# A minibinder for RNA polymerase subunit sigma-24

Target, RNA polymerase subunit sigma-24 from Actinomycetota: MSSRPSITQLKNGDSDAWAWFFDEFSGPIAGYARRMGVSDPDDVTGMVLETVARSVGNFSGSHSQFRSWVFSIAHARIVDDHRRRDRRPEVEFTESHDRTQAGADTLVVSGDPELEAAMNQLTEEQRSMLHLRFVLELSTKEIARVTDKSEVATRVALHRCSKRLRELLSGGDLEMAVES

Starting binder: SRLRRLYRRVRRRFKEQLAPLMRLYRRYAGPDGDAFDPYDDDDPDPAARAVRRLFRSFMKRMFRLFRRLRRALRRQ

Here is the predicted structure of the unmutated complex.
Amino acid sequence: MSSRPSITQLKNGDSDAWAWFFDEFSGPIAGYARRMGVSDPDDVTGMVLETVARSVGNFSGSHSQFRSWVFSIAHARIVDDHRRRDRRPEVEFTESHDRTQAGADTLVVSGDPELEAAMNQLTEEQRSMLHLRFVLELSTKEIARVTDKSEVATRVALHRCSKRLRELLSGGDLEMAVES
Amino acid sequence: SRLRRLYRRVRRRFKEQLAPLMRLYRRYAGPDGDAFDPYDDDDPDPAARAVRRLFRSFMKRMFRLFRRLRRALRRQ
């Protein structure tokens, strides 16, 4: 029986609790950062873990709220990383969205190359929503908290993202059927 | 297997190093009262800033190490 530590143990700096936290969150944080295209997902992971260590003393809430709080910190760090890269190098107006390549070490749930290709055709926001939902398995309420949106807006966005993904997969299925 | 024994040994060492690191962190860099701005590094104490950087660096290195070990275990 694996025991999840209390939030109080984390606040007190308990080393077993912090080892558990590292094991539970470091991979998922890095996977999310990598999905979102940051240049150094490992660095983002270290920064997020340190930020949690710095801030957990002020946290109160359920373990579900703690989980979404951790990923909201990761989300904010990723947004800040994108903002830094948005400094105007004059290539910002190039819509070179044709060849977005996921990193080779991206943690892939399905291993289905058609699914990954379809995911890469989505916008960054759409990939974020689907990653949070299907890879990290966050509830709609948790995703709403992570992305700072209402539950209704989150539900609408998830339905749109899922519809778009199905459309991309159906087109790929037709192309495969014609070639074989 | 030898690789699983190595993984367990590295994990044990990680936990052993984490205890003094957490004590150092709490003494010199411990939680601020403000979780609203997680990227604000306005601590004027150079020792606190150094300990925060040590913590970030340690966690980054350990994550990279465990990722490599887990990948090697999957290939076995």
């Amino acid at each position: 029986m694996s025991s999840r530590p209390s939030i109080t143990q984390l606040k007190n700096g308990d080393s077993d609790a912090w080892a558990w936290f590292f094991d539970e969150f470091s991979g998922p944080i890095a996977g999310y950062a990598r999905r979102m295209g940051v240049s150094d997902p490992d660095d983002v992971t270290g920064m997020v873990l340190e930020t949690v260590a710095r801030s957990v003393g002020n946290f109160s809430g359920s373990h579900s709220q703690f989980r979404s709080w951790v990923f909201s910190i990761a989300h904010a760090r990723i947004v800040d990383d994108h903002r830094r890269r948005d400094r105007r190098p004059e290539v910002e107006f190039t819509e070179s969205h044709d060849r977005t390549q996921a990193g080779a070490d991206t943690l892939v749930v399905s291993g289905d190359p058609e699914l990954e290709a379809a995911m890469n055709q989505l916008t960054e926001e759409q990939r974020s929503m689907l990653h949070l939902r299907f890879v990290l398995e966050l509830s709609t309420k948790e995703i709403a908290r992570v992305t700072d949106k209402s539950e209704v807006a989150t539900r609408v966005a998830l339905h749109r993202c899922s519809k778009r993904l199905r459309e991309l997969l159906s087109g790929g299925d037709l192309e495969m059927a014609v070639e074989s | 297997s030898r690789l699983r024994r190595l993984y367990r040994r590295v994990r044990r060492r990680f936990k052993e190093q984490l205890a003094p690191l957490m004590r150092l962190y709490r003494r010199y860099a411990g939680p601020d009262g403000d979780a609203f701005d997680p990227y604000d590094d306005d601590d004027p104490d150079p020792a606190a800033r150094a300990v925060r950087r040590l913590f970030r660096s340690f966690m980054k290195r350990m994550f990279r190490l465990f990722r490599r070990l887990r990948r090697a275990l999957r290939r076995q």

All complexes described here were computer models, and every binding outcome was a prediction rather than a measurement.

## The charged edges of the helices

Trial 1, p.Arg11Tyr + p.Arg67Tyr, greatly reduced predicted binding relative to the starting design. Binder Arg11, in helix 1, had formed a salt bridge with target Asp23, while Arg67, in helix 2, had paired with target Asp42 despite the like charge of nearby Arg34. The variant could not be placed reliably on the target, plausibly because neutral tyrosines cannot supply those charge pairs.

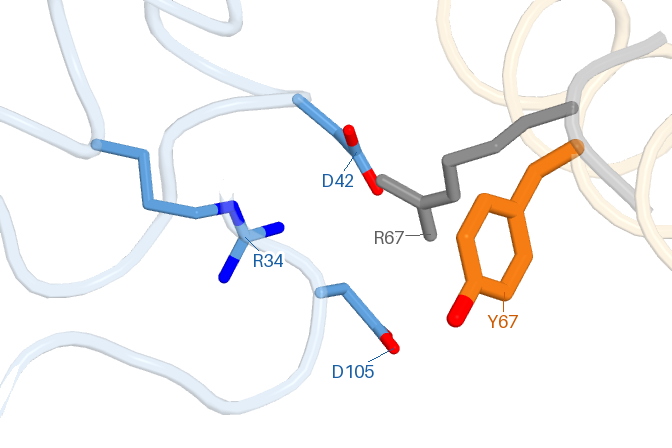
p.Arg67Tyr laid onto the earlier pose near target Arg34, Asp42 and Asp105, with the old side chain gray, the new one orange and target residues blue. These views use one predicted model apiece and draw its polar contacts as dashes; the description keeps to bonds found in a majority of the models.

In trial 2, p.Arg52Asn + p.Arg67Trp also underperformed badly in silico. Binder Arg52, in helix 2, had lain against target Glu50 and the similarly charged Arg54. Asparagine is shorter and neutral, and tryptophan at 67 again removed a positive partner for target Asp42. Either could have mattered, but no dependable pose emerged to tell.

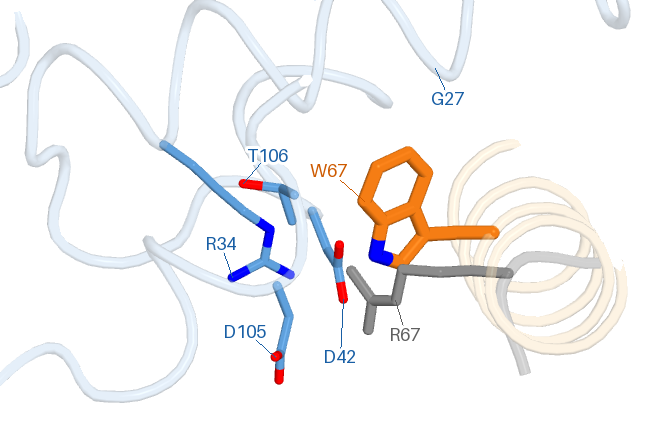
p.Arg67Trp with target Arg34, Asp42 and Asp105.

Trial 3 combined p.Pro38Gln + p.Arg52Lys, and predicted binding was reduced. The binder's loop residue Pro38 had only grazed target Thr51 and Ile73, and lysine preserved the charge at 52. The old contacts therefore explained little, and the new pose was uncertain. Losing proline's rigidity may have loosened the loop.

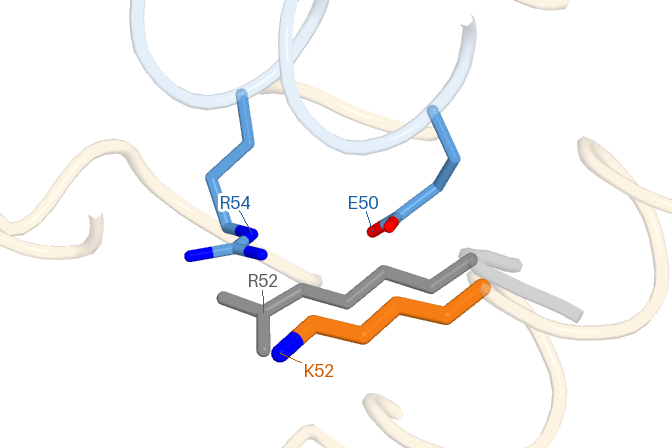
p.Arg52Lys with target Glu50 and Arg54.

## The central face and the adjoining loop

With p.Ala19Tyr + p.Arg56Phe in trial 4, the modelled interface deteriorated sharply. Binder Ala19, in helix 1, had scarcely reached target Ser15, whereas Arg56, in helix 2, had rested on target Met47 and Glu50. The variant's placement was unresolved. Tyrosine may have been too bulky, or phenylalanine may have suited this partly acidic surface less than a flexible, positive chain.

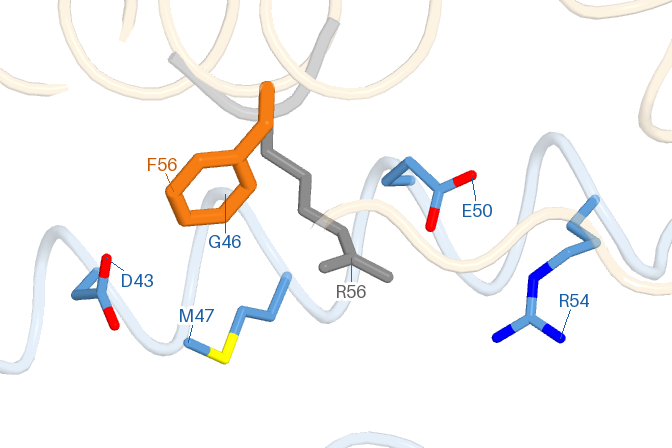
p.Arg56Phe laid onto the earlier pose near target Asp43, Met47 and Glu50.

Trial 5, p.Arg11Tyr + p.Tyr25Arg, produced a large predicted loss. Binder Tyr25, in helix 1, had hydrogen-bonded to target Glu50 and set its ring against Ala53 and Arg54. Arginine would put a positive charge beside that target arginine, although the modelling gave no trustworthy arrangement to confirm this. The renewed removal of binder Arg11 could equally have been responsible.

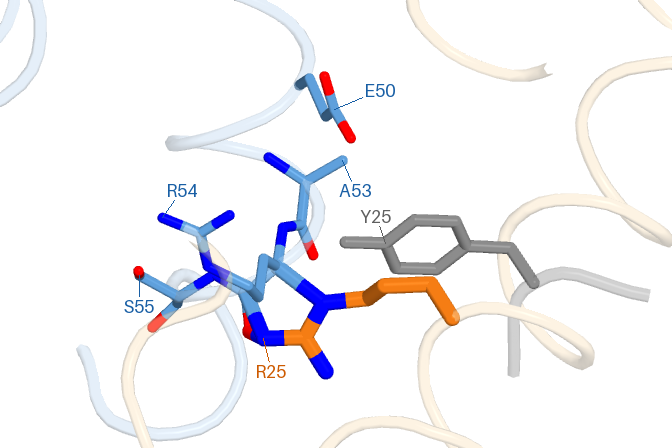
p.Tyr25Arg with target Glu50, Ala53 and Arg54.

In trial 6, the loop substitutions p.Pro31Asp + p.Tyr39Phe underperformed in silico. Binder Pro31 had brushed target Ala53, Arg54 and Gly57, and Tyr39 had leaned on target Ala76 and Asp80. Phenylalanine kept the ring but lacked a hydroxyl that might have suited this polar edge. With the new pose in doubt, the cause remained unclear.

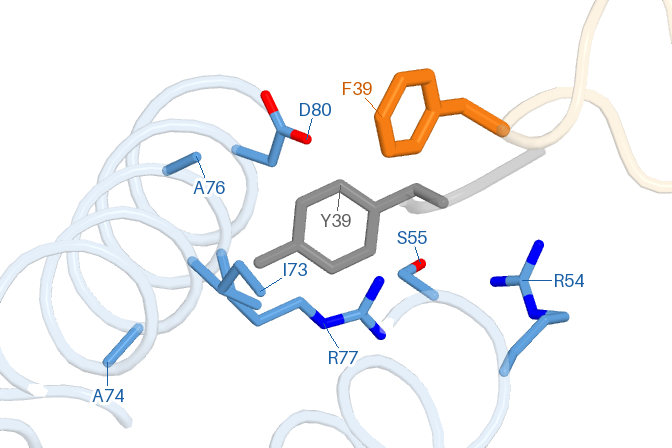
p.Tyr39Phe laid onto the earlier pose near target Ala76, Arg77 and Asp80.

## The hydrophobic patch and its surroundings

Predicted binding fell steeply in trial 7, with p.Phe14Trp + p.Met62Leu. Binder Phe14, in helix 1, and Met62, in helix 2, had both pressed against target Phe22, with Phe14 also covering target Ala19. No convincing complex was obtained. Both replacements were hydrophobic, which suggested that shape mattered here: tryptophan is larger than phenylalanine, and branched leucine is less adaptable than methionine.

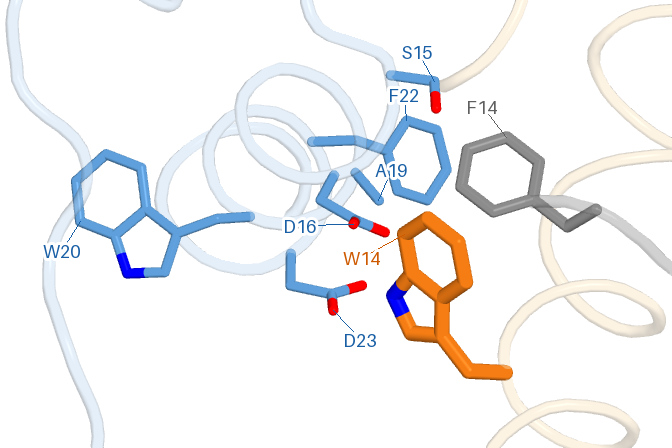
p.Phe14Trp laid onto the earlier pose near target Ala19, Phe22 and Asp23.

Trial 8, p.Leu18Thr + p.Pro31Asp, likewise brought a large predicted loss and no settled pose. Binder Leu18, in helix 1, had nestled against target Trp18 and Ala19. Smaller, more polar threonine would probably cover that nonpolar surface poorly. However, Asp31 had also featured in the loss in trial 6, so its share could not be excluded.

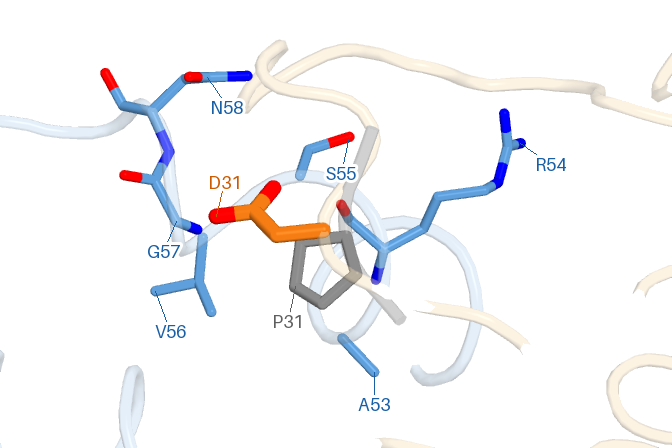
p.Pro31Asp laid onto the earlier pose near target Ala53, Arg54 and Gly57.

## The acidic patch and the long loop

For p.Arg52Lys + p.Arg64Asn, in trial 9, predicted binding was much reduced. Binder Arg64, in helix 2, had formed salt bridges with target Asp40 and Asp42, which short, neutral asparagine could not reproduce. That was a plausible cause, but the variant's position was ambiguous, and Lys52 had already accompanied a loss in trial 3. The starting design remained the running best.

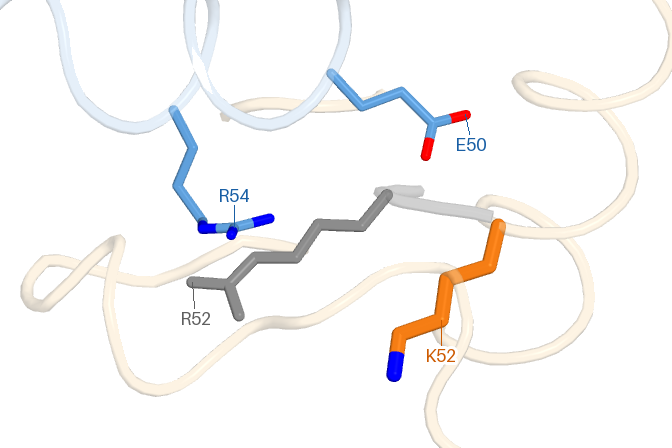
p.Arg52Lys with target Glu50 and Arg54.

Trial 10 introduced p.Ala35Pro + p.Phe36His, and the modelled interface improved. In the binder's loop, Ala35 had made only glancing contact with target Asn58, and Phe36 had lacked a consistent partner. Pro35 now sat against target Ser55 and Ile73, with a backbone hydrogen bond to Arg77. His36 hydrogen-bonded to target Ser72 and lay along Ile73 and Ala76.

Binder Pro38 also reached target Asp80, while Met22 left target Gly13 and Gly33 lost its backbone hydrogen bond to target Asn58. Proline may have steadied the loop while histidine offered a ring with polar atoms, though their effects could not be separated. Both were carried into the new running best.

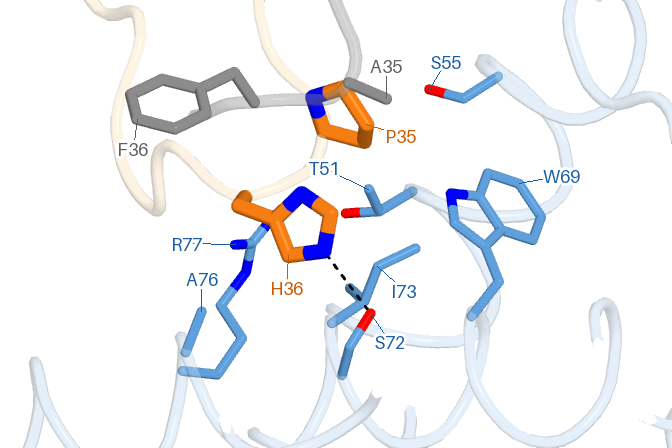
p.Ala35Pro + p.Phe36His, with the old binder laid onto the new pose, near target Ser55, Ser72, Ile73, Ala76 and Arg77.

In trial 11, p.Ala19Pro + p.Gly33Asp fell far below the running best in silico. Binder Pro19 made closer contact with target Ser15 than alanine had, and Asp33 formed a salt bridge with target Arg54 where glycine had no regular partner. Further contacts appeared, including binder Pro35 with target Trp69, but binder Arg26 lost its hydrogen bond to the backbone of target Asn12, and Pro38 left target Arg77.

These exchanges did not readily explain so large a loss, although replacing a flexible glycine might have strained the loop. A new salt bridge was evidently no guarantee of a predicted gain.

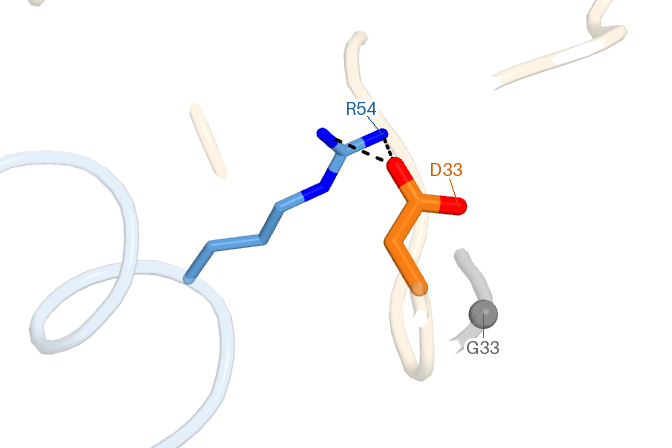
p.Gly33Asp with target Arg54.

## The surface around target Glu50

Trial 12, p.Pro31Glu + p.Arg56Lys, left predicted binding essentially unchanged and was not carried forward. Binder Glu31, like the proline, only skimmed target Arg54. Lys56 kept the arginine's packing against target Gly46, Met47 and Glu50 and added a salt bridge to Asp43. Together with trial 4, this suggested that a long, positive side chain suited position 56.

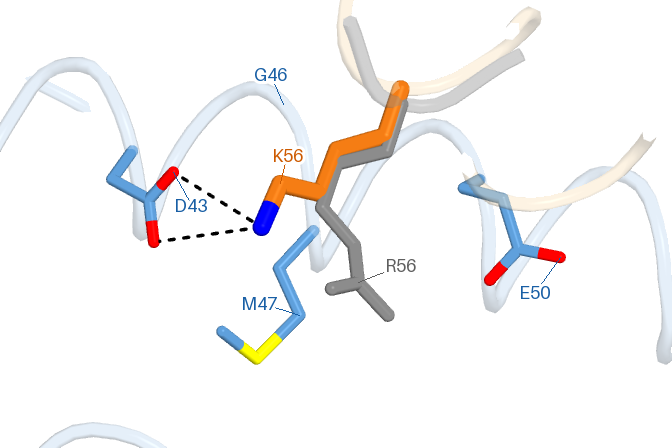
p.Arg56Lys with target Asp43, Gly46, Met47 and Glu50.

With p.Tyr25His + p.Met59Phe, trial 13 delivered a large predicted gain. Binder His25 retained a hydrogen bond to target Glu50 and contact with Ala53 and Arg54, but gave up tyrosine's packing on Glu50 and the bond to its backbone. In helix 2, Phe59 touched target Phe22 and Leu49, just as methionine had. Binder Leu18 gained contact with target Ser15, and Ala29 with target Arg54, while Arg56 left target Glu50 and Lys60 lost its salt bridge to target Asp43.

Since the substituted residues kept similar partners, fit was a likely explanation. A rigid phenyl ring may have filled the hydrophobic patch better, and the smaller histidine may have let its neighbours settle closer. Neither was tested alone, and both joined the running best.

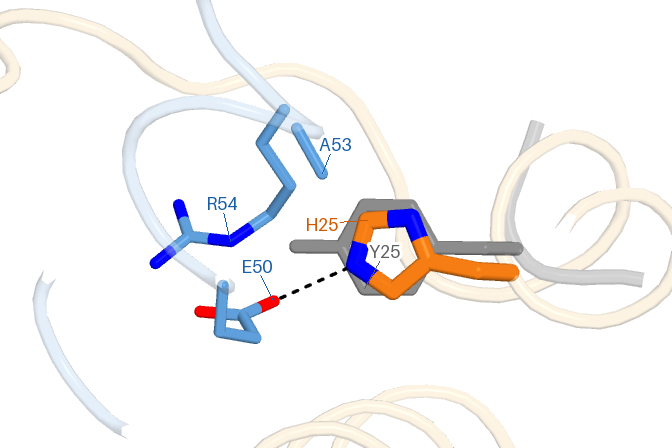
p.Tyr25His with target Glu50, Ala53 and Arg54.

Trial 14, p.Ala19Pro + p.Phe55Leu, performed about as well as the running best in silico and was not retained. Binder Pro19 again rested on target Ser15. In helix 2, Leu55 kept contact with target Glu50 but no longer reached Leu49 and Ala53 as phenylalanine had. Binder Phe59 extended to target Trp18 and Glu50, and Arg56 returned to Glu50, perhaps compensating.

Meanwhile, binder Leu18 lost target Ser15 and Ala19, and the Arg26 hydrogen bond to target Asn12 disappeared again. Neither that missing bond nor Pro19 thus seemed sufficient to explain trial 11.

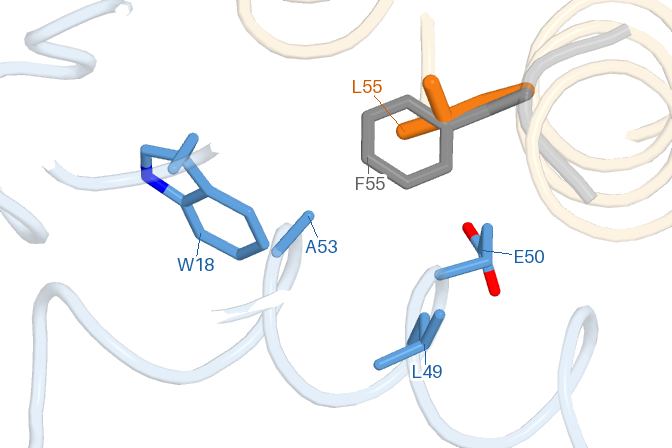
p.Phe55Leu with target Leu49, Glu50 and Ala53.

## The rim near target Trp18

In trial 15, p.Met22Leu + p.Asp40Ala made no appreciable difference to predicted binding, and the running best stood. In helix 1, binder Leu22 kept methionine's contact with target Trp18 while trading Gly13 for Ser15, and Arg26 gained a hydrogen bond to the backbone of target Lys11. Binder loop position 40 had no lasting partner as either aspartate or alanine, which probably explained its tolerance.

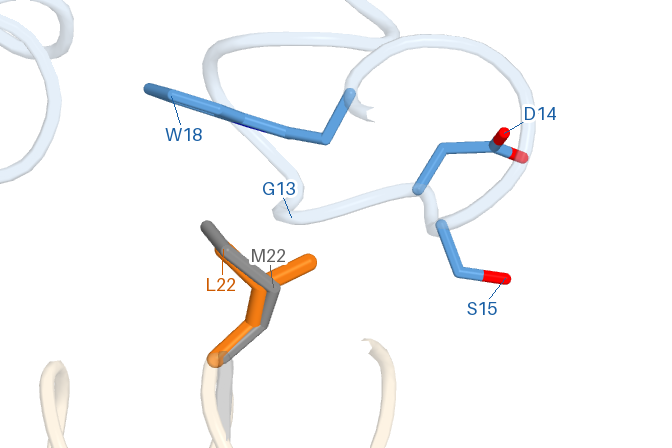
p.Met22Leu with target Gly13, Ser15 and Trp18.

## What the target wants from a binder

The best design overall came from trial 13 and carried p.Tyr25His + p.Ala35Pro + p.Phe36His + p.Met59Phe. It far outperformed the starting design in silico, with a confidently modelled interface.

Final binder: SRLRRLYRRVRRRFKEQLAPLMRLHRRYAGPDGDPHDPYDDDDPDPAARAVRRLFRSFFKRMFRLFRRLRRALRRQ

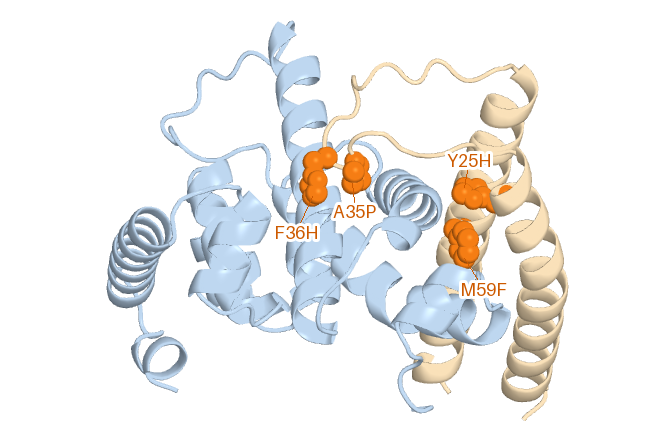
The final complex, with the target pale blue, the binder pale orange and side chains that differ from the start shown as orange spheres.

The predictions favored a hydrophobic centre, with binder Phe14, Phe59, Met62, Phe63 and Phe66 around target Phe22, and Leu18 and a nonpolar residue at 22 against target Trp18. Around it, they favored long, positive side chains: binder Arg11 facing target Asp23, Lys15 facing Asp16, and positions 56, 60, 64 and 67 facing the Asp40, Asp42 and Asp43 patch.

Compact, hydrogen-bonding rings suited the polar surfaces in the models, with binder His25 at target Glu50 and His36 at target Ser72. Binder Pro35 rested on target Ile73, and Asp32 paired with target Arg54.

The predictions argued against neutralizing the binder's salt-bridging arginines, enlarging Phe14, making position 18 polar or putting arginine at 25, and they gave no support for replacing Arg52. Because every trial paired its substitutions, these preferences remained inferences about individual positions.